# Antibody Fv variants against a Streptomyces nucleic acid-binding protein

The target is a nucleic acid-binding protein from Streptomyces: MATYDFPQDLRDAQLALHQTRAAYEEYARTLPWSAEPLPGWEAEKQLHSGFRSSKPDSPGYTEEQHAEVARFRAELLELSSTVTTHPFWKQVERGQVVDARMRLKHQHEASEAV

The starting Fv, numbered sequentially along its heavy (H:) and light (L:) chains: VH: EVQLVQSGAEVKKPGSSVKVSCKASGGSFSIFYFSWVRQAPGQGLEWMGAIRPRTGKTNYAQKFQGRVTITADESTSTAYMELSSLRSEDTAVYYCARAFTRPMNLDYWGQGTLVTVSS VL: NFMLTQPHSVSESPGKTVTISCTRSSGSIGKLFVQWYQQRPGSAPTTVIYEGSKRPSGVPDRFSGSIDSSSNSASLTISGLKTEDEADYYCQSYDHSTNSLVFGGGTKLTVL

Predicted complex (target, then binder):
Amino acid sequence: MATYDFPQDLRDAQLALHQTRAAYEEYARTLPWSAEPLPGWEAEKQLHSGFRSSKPDSPGYTEEQHAEVARFRAELLELSSTVTTHPFWKQVERGQVVDARMRLKHQHEASEAV
Amino acid sequence: EVQLVQSGAEVKKPGSSVKVSCKASGGSFSIFYFSWVRQAPGQGLEWMGAIRPRTGKTNYAQKFQGRVTITADESTSTAYMELSSLRSEDTAVYYCARAFTRPMNLDYWGQGTLVTVSS
Amino acid sequence: NFMLTQPHSVSESPGKTVTISCTRSSGSIGKLFVQWYQQRPGSAPTTVIYEGSKRPSGVPDRFSGSIDSSSNSASLTISGLKTEDEADYYCQSYDHSTNSLVFGGGTKLTVL
């Protein structure tokens, strides 16, 4: 079984990315279905593809919601960039890079199991 | 293990400046936010500002805008807070605190630095 | 531009349950933006709840956090009170318009 000695800054960045993504997903579930105000529609049966579900009118995001979505997206981008462009990946053998990235991505699952 | 160790207590005269340091160890420095929070004797916590060392981005509480400067040195993993034009009401314990994933989630605090402003 | 209001003090006996409230004056209190800190006398604060209801590693599960949207408030509940829980407790939230952290005034918990 291959093991990797991930640098602490890479491990920290990946954990922060994971937790920030989880927080954003939780926040997003509280948002209207569209960022801008949009009219809804009534249910419609579609040929071959089944049923088009209805949607209520969307009020769009409030100013606070727009600001916090922008904050989440900027933070996720910063953390993702830190992880994907980390110099450690150049030290991993080419054939192992996919496995190494998968192991890093799931490090919190192994830690929780302990 | 993450630790934040602050510089020692200081006694200052009105009108002077103070610069408090906060050295982080046991974790990453550059990607996290570092906040400065003060507490006057017998009073509550008051946020002063924060920095993200990787970008140098700062945010200051309006009350301190123009008097506070927050900086970071990535090579030493140290954040600094400088408060100028000191007054007696600036007598307080000054804390640094790290924000893990998001700038408001303070997860580790320094031990605090007492700054006494007296004539 | 909002305030967080906490009771000045609360007290309760060992083994009992106490709830400390934190009411936001304007704009919606958002669960993901609420933290609670414990500060024992002479010590730095420590985080006991983050993102409204999550506990850092090492914080006992008798500490819990919740949001009540109808009263625009957060609550810290401590069950099975112990004498070591005697401390000041601060709620904290975030003002997105100024990118600022806002602390409540603090609540002194006495365990009698």

All structures and outcomes here are computed predictions, and no binding has been measured.

## Step 1: H:I31V

In the modelled complex, the H:I31V variant binds about as favorably as its parent, the starting design. Isoleucine at this CDR-H1 position rests against target A13, and valine keeps that contact with one carbon fewer. Elsewhere, the H:T101 backbone gains a hydrogen bond to target T20, and L:F33 meets target F72. The parent is retained.

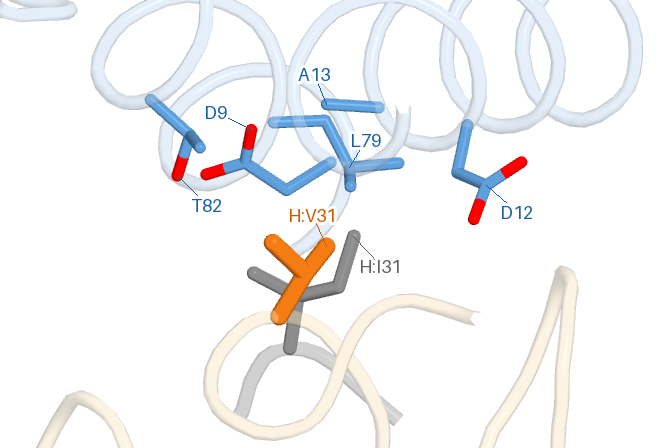
H:I31V, with the old side chain gray, the new one orange, and target D9, D12, A13, L79 and T82 blue. The close-ups each come from a single predicted structure, whose polar contacts are dashed; the text counts only contacts that most of the models share.

## Step 2: H:M104D

With H:M104D, predicted binding improves. The methionine in CDR-H3 has no stable partner on the target, whereas aspartate forms a salt bridge with target R71. This pairing plausibly explains the gain, and may also offset the positive charge of H:R102, now close to R71. L:N99 loses its hydrogen bond to R71, while L:R24 pairs with target E64 and H:R52 contacts target E78. The variant becomes the parent.

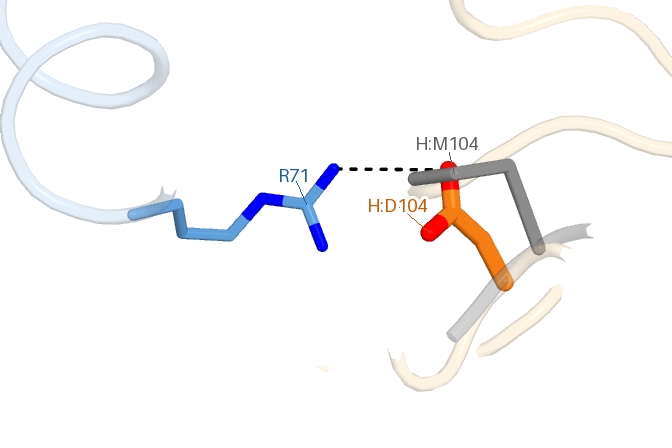
H:M104D beside target R71.

## Step 3: H:S28Y

Relative to the parent, H:S28Y greatly weakens the predicted association. The CDR-H1 serine lies against target D9 and D12, hydrogen bonding to D12 through both backbone and side chain. The tyrosine variant cannot be placed reliably on the target, so its contacts are unknown. A bulky ring may simply not fit this close polar arrangement.

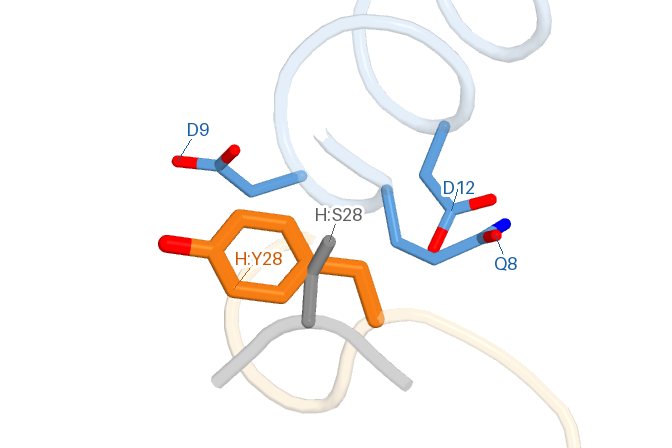
H:S28Y with target Q8, D9 and D12.

## Step 4: L:Y94P

The L:Y94P variant's affinity is expected to stay roughly level with the parent's. Tyrosine in CDR-L3 leans on target R71, while proline makes no lasting contact. The salt bridge from H:D104 to R71 also disappears, but L:H96 gains a hydrogen bond to that arginine and the like charge of H:R102 is no longer nearby. These changes may cancel out. The edit is not carried forward.

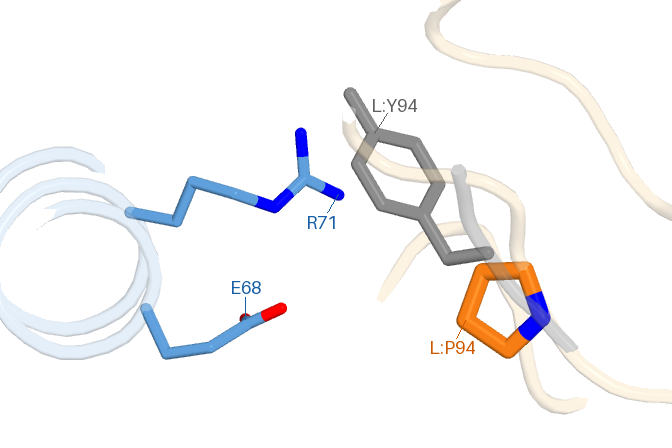
L:Y94P with target E68 and R71.

## Step 5: L:Y94M

L:Y94M is predicted to impair binding severely. Methionine still touches target R71, yet the H:D104 salt bridge breaks, this time with no new hydrogen bond in its place. H:R52 and H:R54 lose their packing against target E78 and T82, respectively, and L:E51 approaches the like charge of target E26. Contact with R71 alone appears insufficient to replace tyrosine.

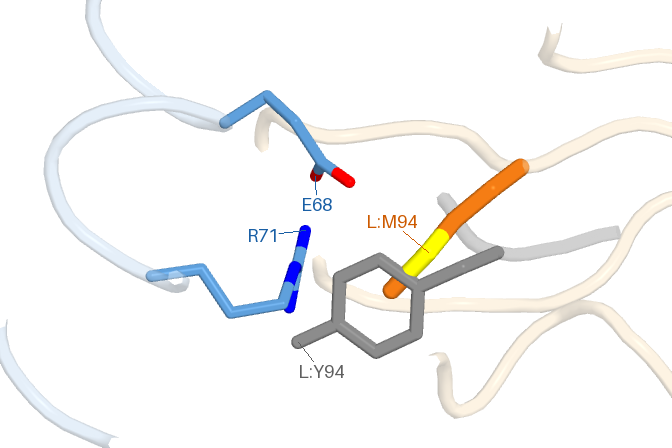
L:Y94M with target E68 and R71.

## Step 6: L:Y94E

Compared with the parent, L:Y94E makes the computed interaction weaker. Glutamate replaces the ring's packing with a salt bridge to target R71, but H:D104 loses its own bridge to that residue, and H:R52 leaves target E78. The new charge pair seems only to displace an existing one, at the price of an aromatic contact.

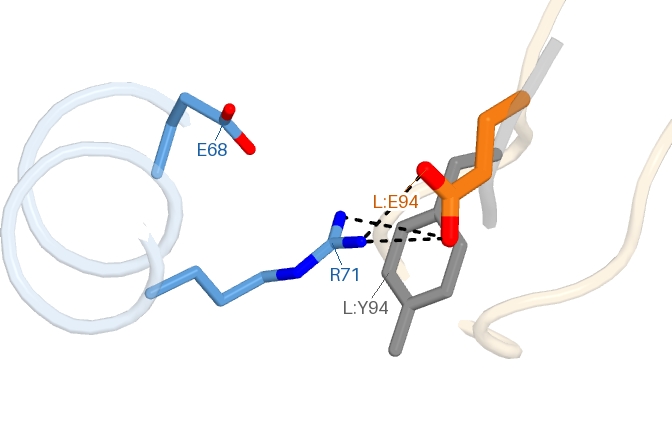
L:Y94E with target E68 and R71.

## Step 7: L:Y94L

In the modelled complex, the L:Y94L variant binds far less favorably than the parent. Leucine fails to keep the tyrosine's hold on target R71. The salt bridges from H:D104 to R71 and from L:K31 to target E26 both go, and a new hydrogen bond between H:Y33 and target E75 apparently cannot compensate. Proline also loses the H:D104 bridge without penalty, so the difference may lie in how the surrounding contacts rearrange.

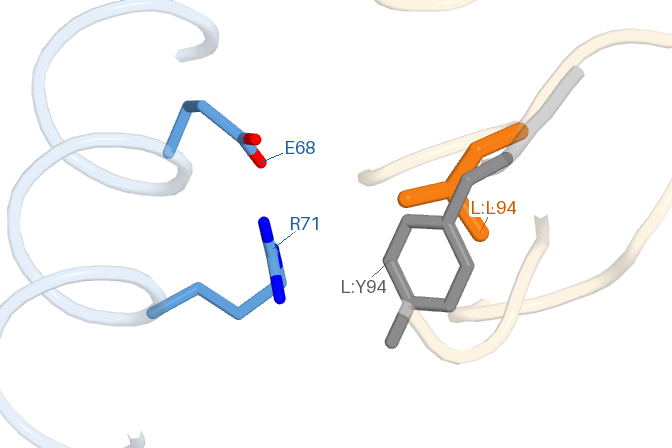
L:Y94L with target E68 and R71.

## Step 8: H:Y33L

With H:Y33L, predicted binding worsens sharply. This tyrosine only grazes target E75 in the parent, and leucine has no persistent target contact. So small a change in contacts does not explain so large an effect, although the ring might help support the neighboring binding loops.

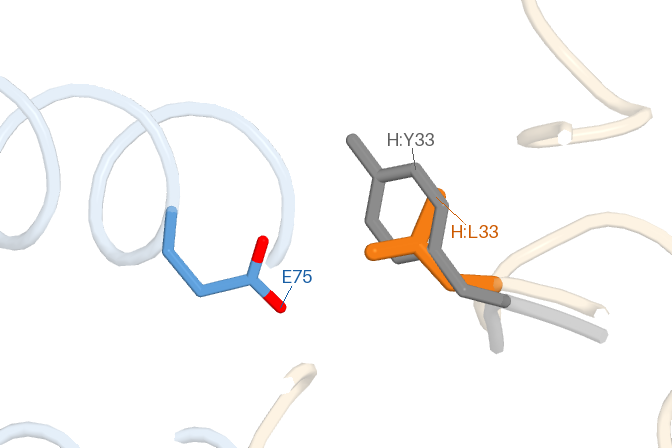
H:Y33L with target E75.

## Step 9: L:F33R

Relative to the parent, L:F33R greatly weakens the modelled association. The CDR-L1 phenylalanine nestles among target Y27, E68 and F72. Arginine forms a salt bridge with E68, but gives up the aromatic neighbors and brings positive charge close to target R71, which loses its bridge to H:D104. Despite the nearby acid, this site seems better suited to a neutral ring.

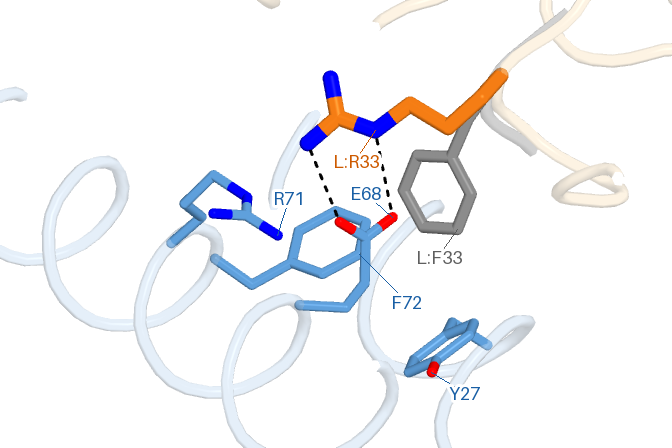
L:F33R with target Y27, E68, R71 and F72.

## Step 10: H:T101L

The H:T101L variant's affinity is expected to sink far below the parent's. Threonine in CDR-H3 lightly brushes target A16, Q19, T20 and E75, while leucine presses against Q19. Other packing appears around target R71 and E78, but H:F32 leaves target D12 and L:K31 loses its bridge to target E26. The larger side chain may disturb how the antibody sits.

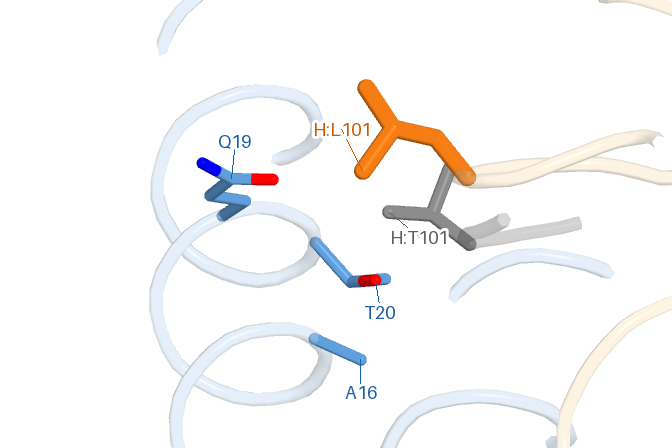
H:T101L with target A16, Q19 and T20.

## Step 11: L:K31A

L:K31A is predicted to improve binding. The CDR-L1 lysine's salt bridge with target E26 gives way to a backbone hydrogen bond with target Y27 and packing against target E64. Neighboring L:L32 moves from E26 and Y27 to E64. H:R102 gains a salt bridge with target E68, although the acidic H:D104 also lies near E68 now. A short side chain may let the loop settle into a position worth more than the lost charge pair. This variant becomes the parent.

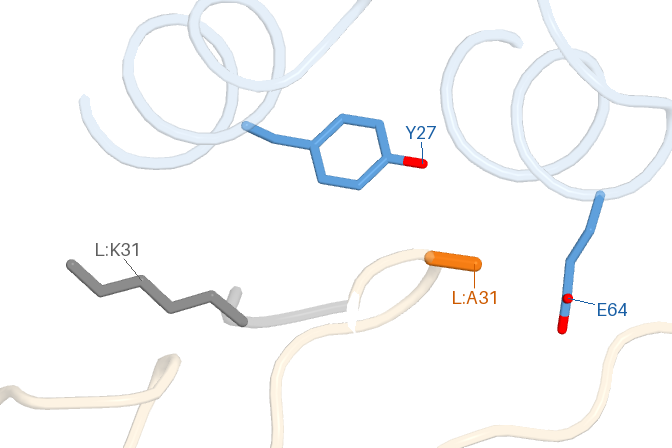
L:K31A with target Y27 and E64, the old binder laid onto the new pose.

## Step 12: H:I31V

Relative to the new parent, H:I31V makes the computed interaction neither clearly stronger nor weaker. Isoleucine now touches target D12 as well as A13. Valine keeps only A13, while H:T101 gains packing against target A16. Either compact, branched side chain seems adequate, and the parent is retained.

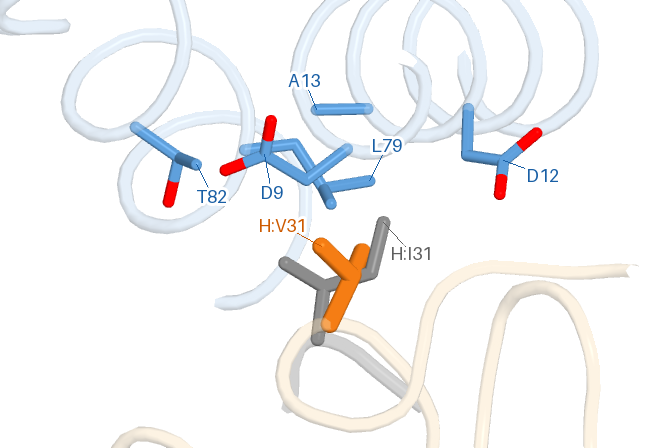
H:I31V with target D9, D12, A13, L79 and T82.

## Step 13: H:I31Y

In the modelled complex, the H:I31Y variant binds much less favorably than the parent. Tyrosine keeps the contacts with target D12 and A13 and extends to A16 and L79, but the antibody shifts. H:F32 comes away from D12, and H:D104 loses its bridge to target R71. Making room for the ring probably costs more than the added packing returns.

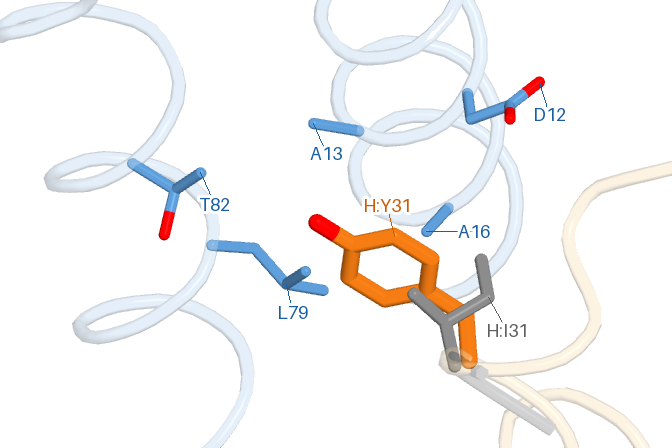
H:I31Y with target D12, A13, A16, L79 and T82, the old binder laid onto the new pose.

## Step 14: H:F100Y

With H:F100Y, predicted binding holds about steady. The CDR-H3 phenylalanine covers target L15, A16 and Q19. Tyrosine contacts only Q19 but adds a hydrogen bond to it, apparently an even trade of nonpolar packing for a polar contact. The parent is retained.

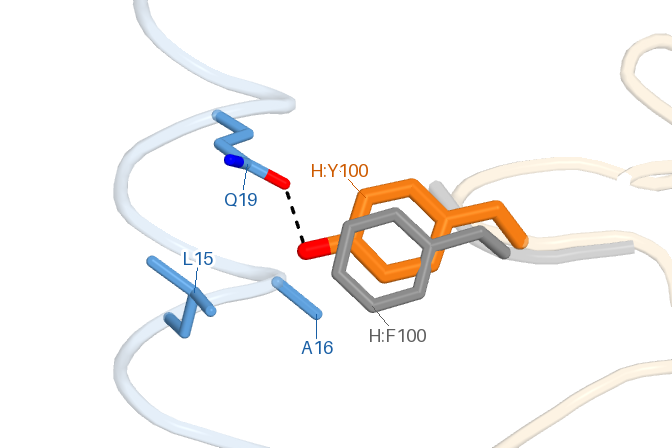
H:F100Y with target L15, A16 and Q19.

## The resulting design: H:M104D+L:K31A

The best design overall carries H:M104D+L:K31A. It is predicted to bind far better than the start, and its interface is modelled with confidence.

Final sequence: VH: EVQLVQSGAEVKKPGSSVKVSCKASGGSFSIFYFSWVRQAPGQGLEWMGAIRPRTGKTNYAQKFQGRVTITADESTSTAYMELSSLRSEDTAVYYCARAFTRPDNLDYWGQGTLVTVSS VL: NFMLTQPHSVSESPGKTVTISCTRSSGSIGALFVQWYQQRPGSAPTTVIYEGSKRPSGVPDRFSGSIDSSSNSASLTISGLKTEDEADYYCQSYDHSTNSLVFGGGTKLTVL

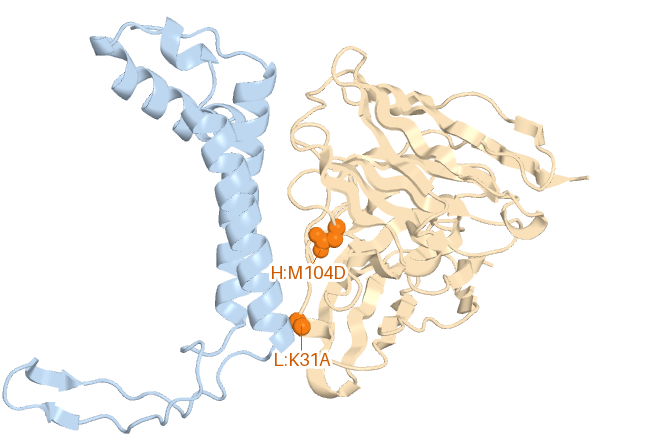
The whole final complex, with the target pale blue, the binder pale orange, and the side chains changed by H:M104D+L:K31A as orange spheres.

## What this target wants from a binder

On this helical, largely acidic surface, the predictions favor a well-placed partner for the basic target residue R71: aspartate at H:104, supported by tyrosine at L:94. Proline is tolerated at L:94, whereas methionine, leucine and glutamate are disfavored. In the final model, basic H:R52, H:R102, L:R24 and L:K54 pair with target E75, E68, E64 and E26, respectively.

The predictions also favor compact residues where the fit appears close: serine at H:28, isoleucine or valine at H:31, threonine at H:101 and alanine at L:31. Aromatic rings suit H:33 and L:33, and either phenylalanine or tyrosine serves at H:100. They argue against added bulk at H:28, H:31 or H:101, and against new salt bridges that cost both an aromatic contact and the pairing of H:D104 with target R71.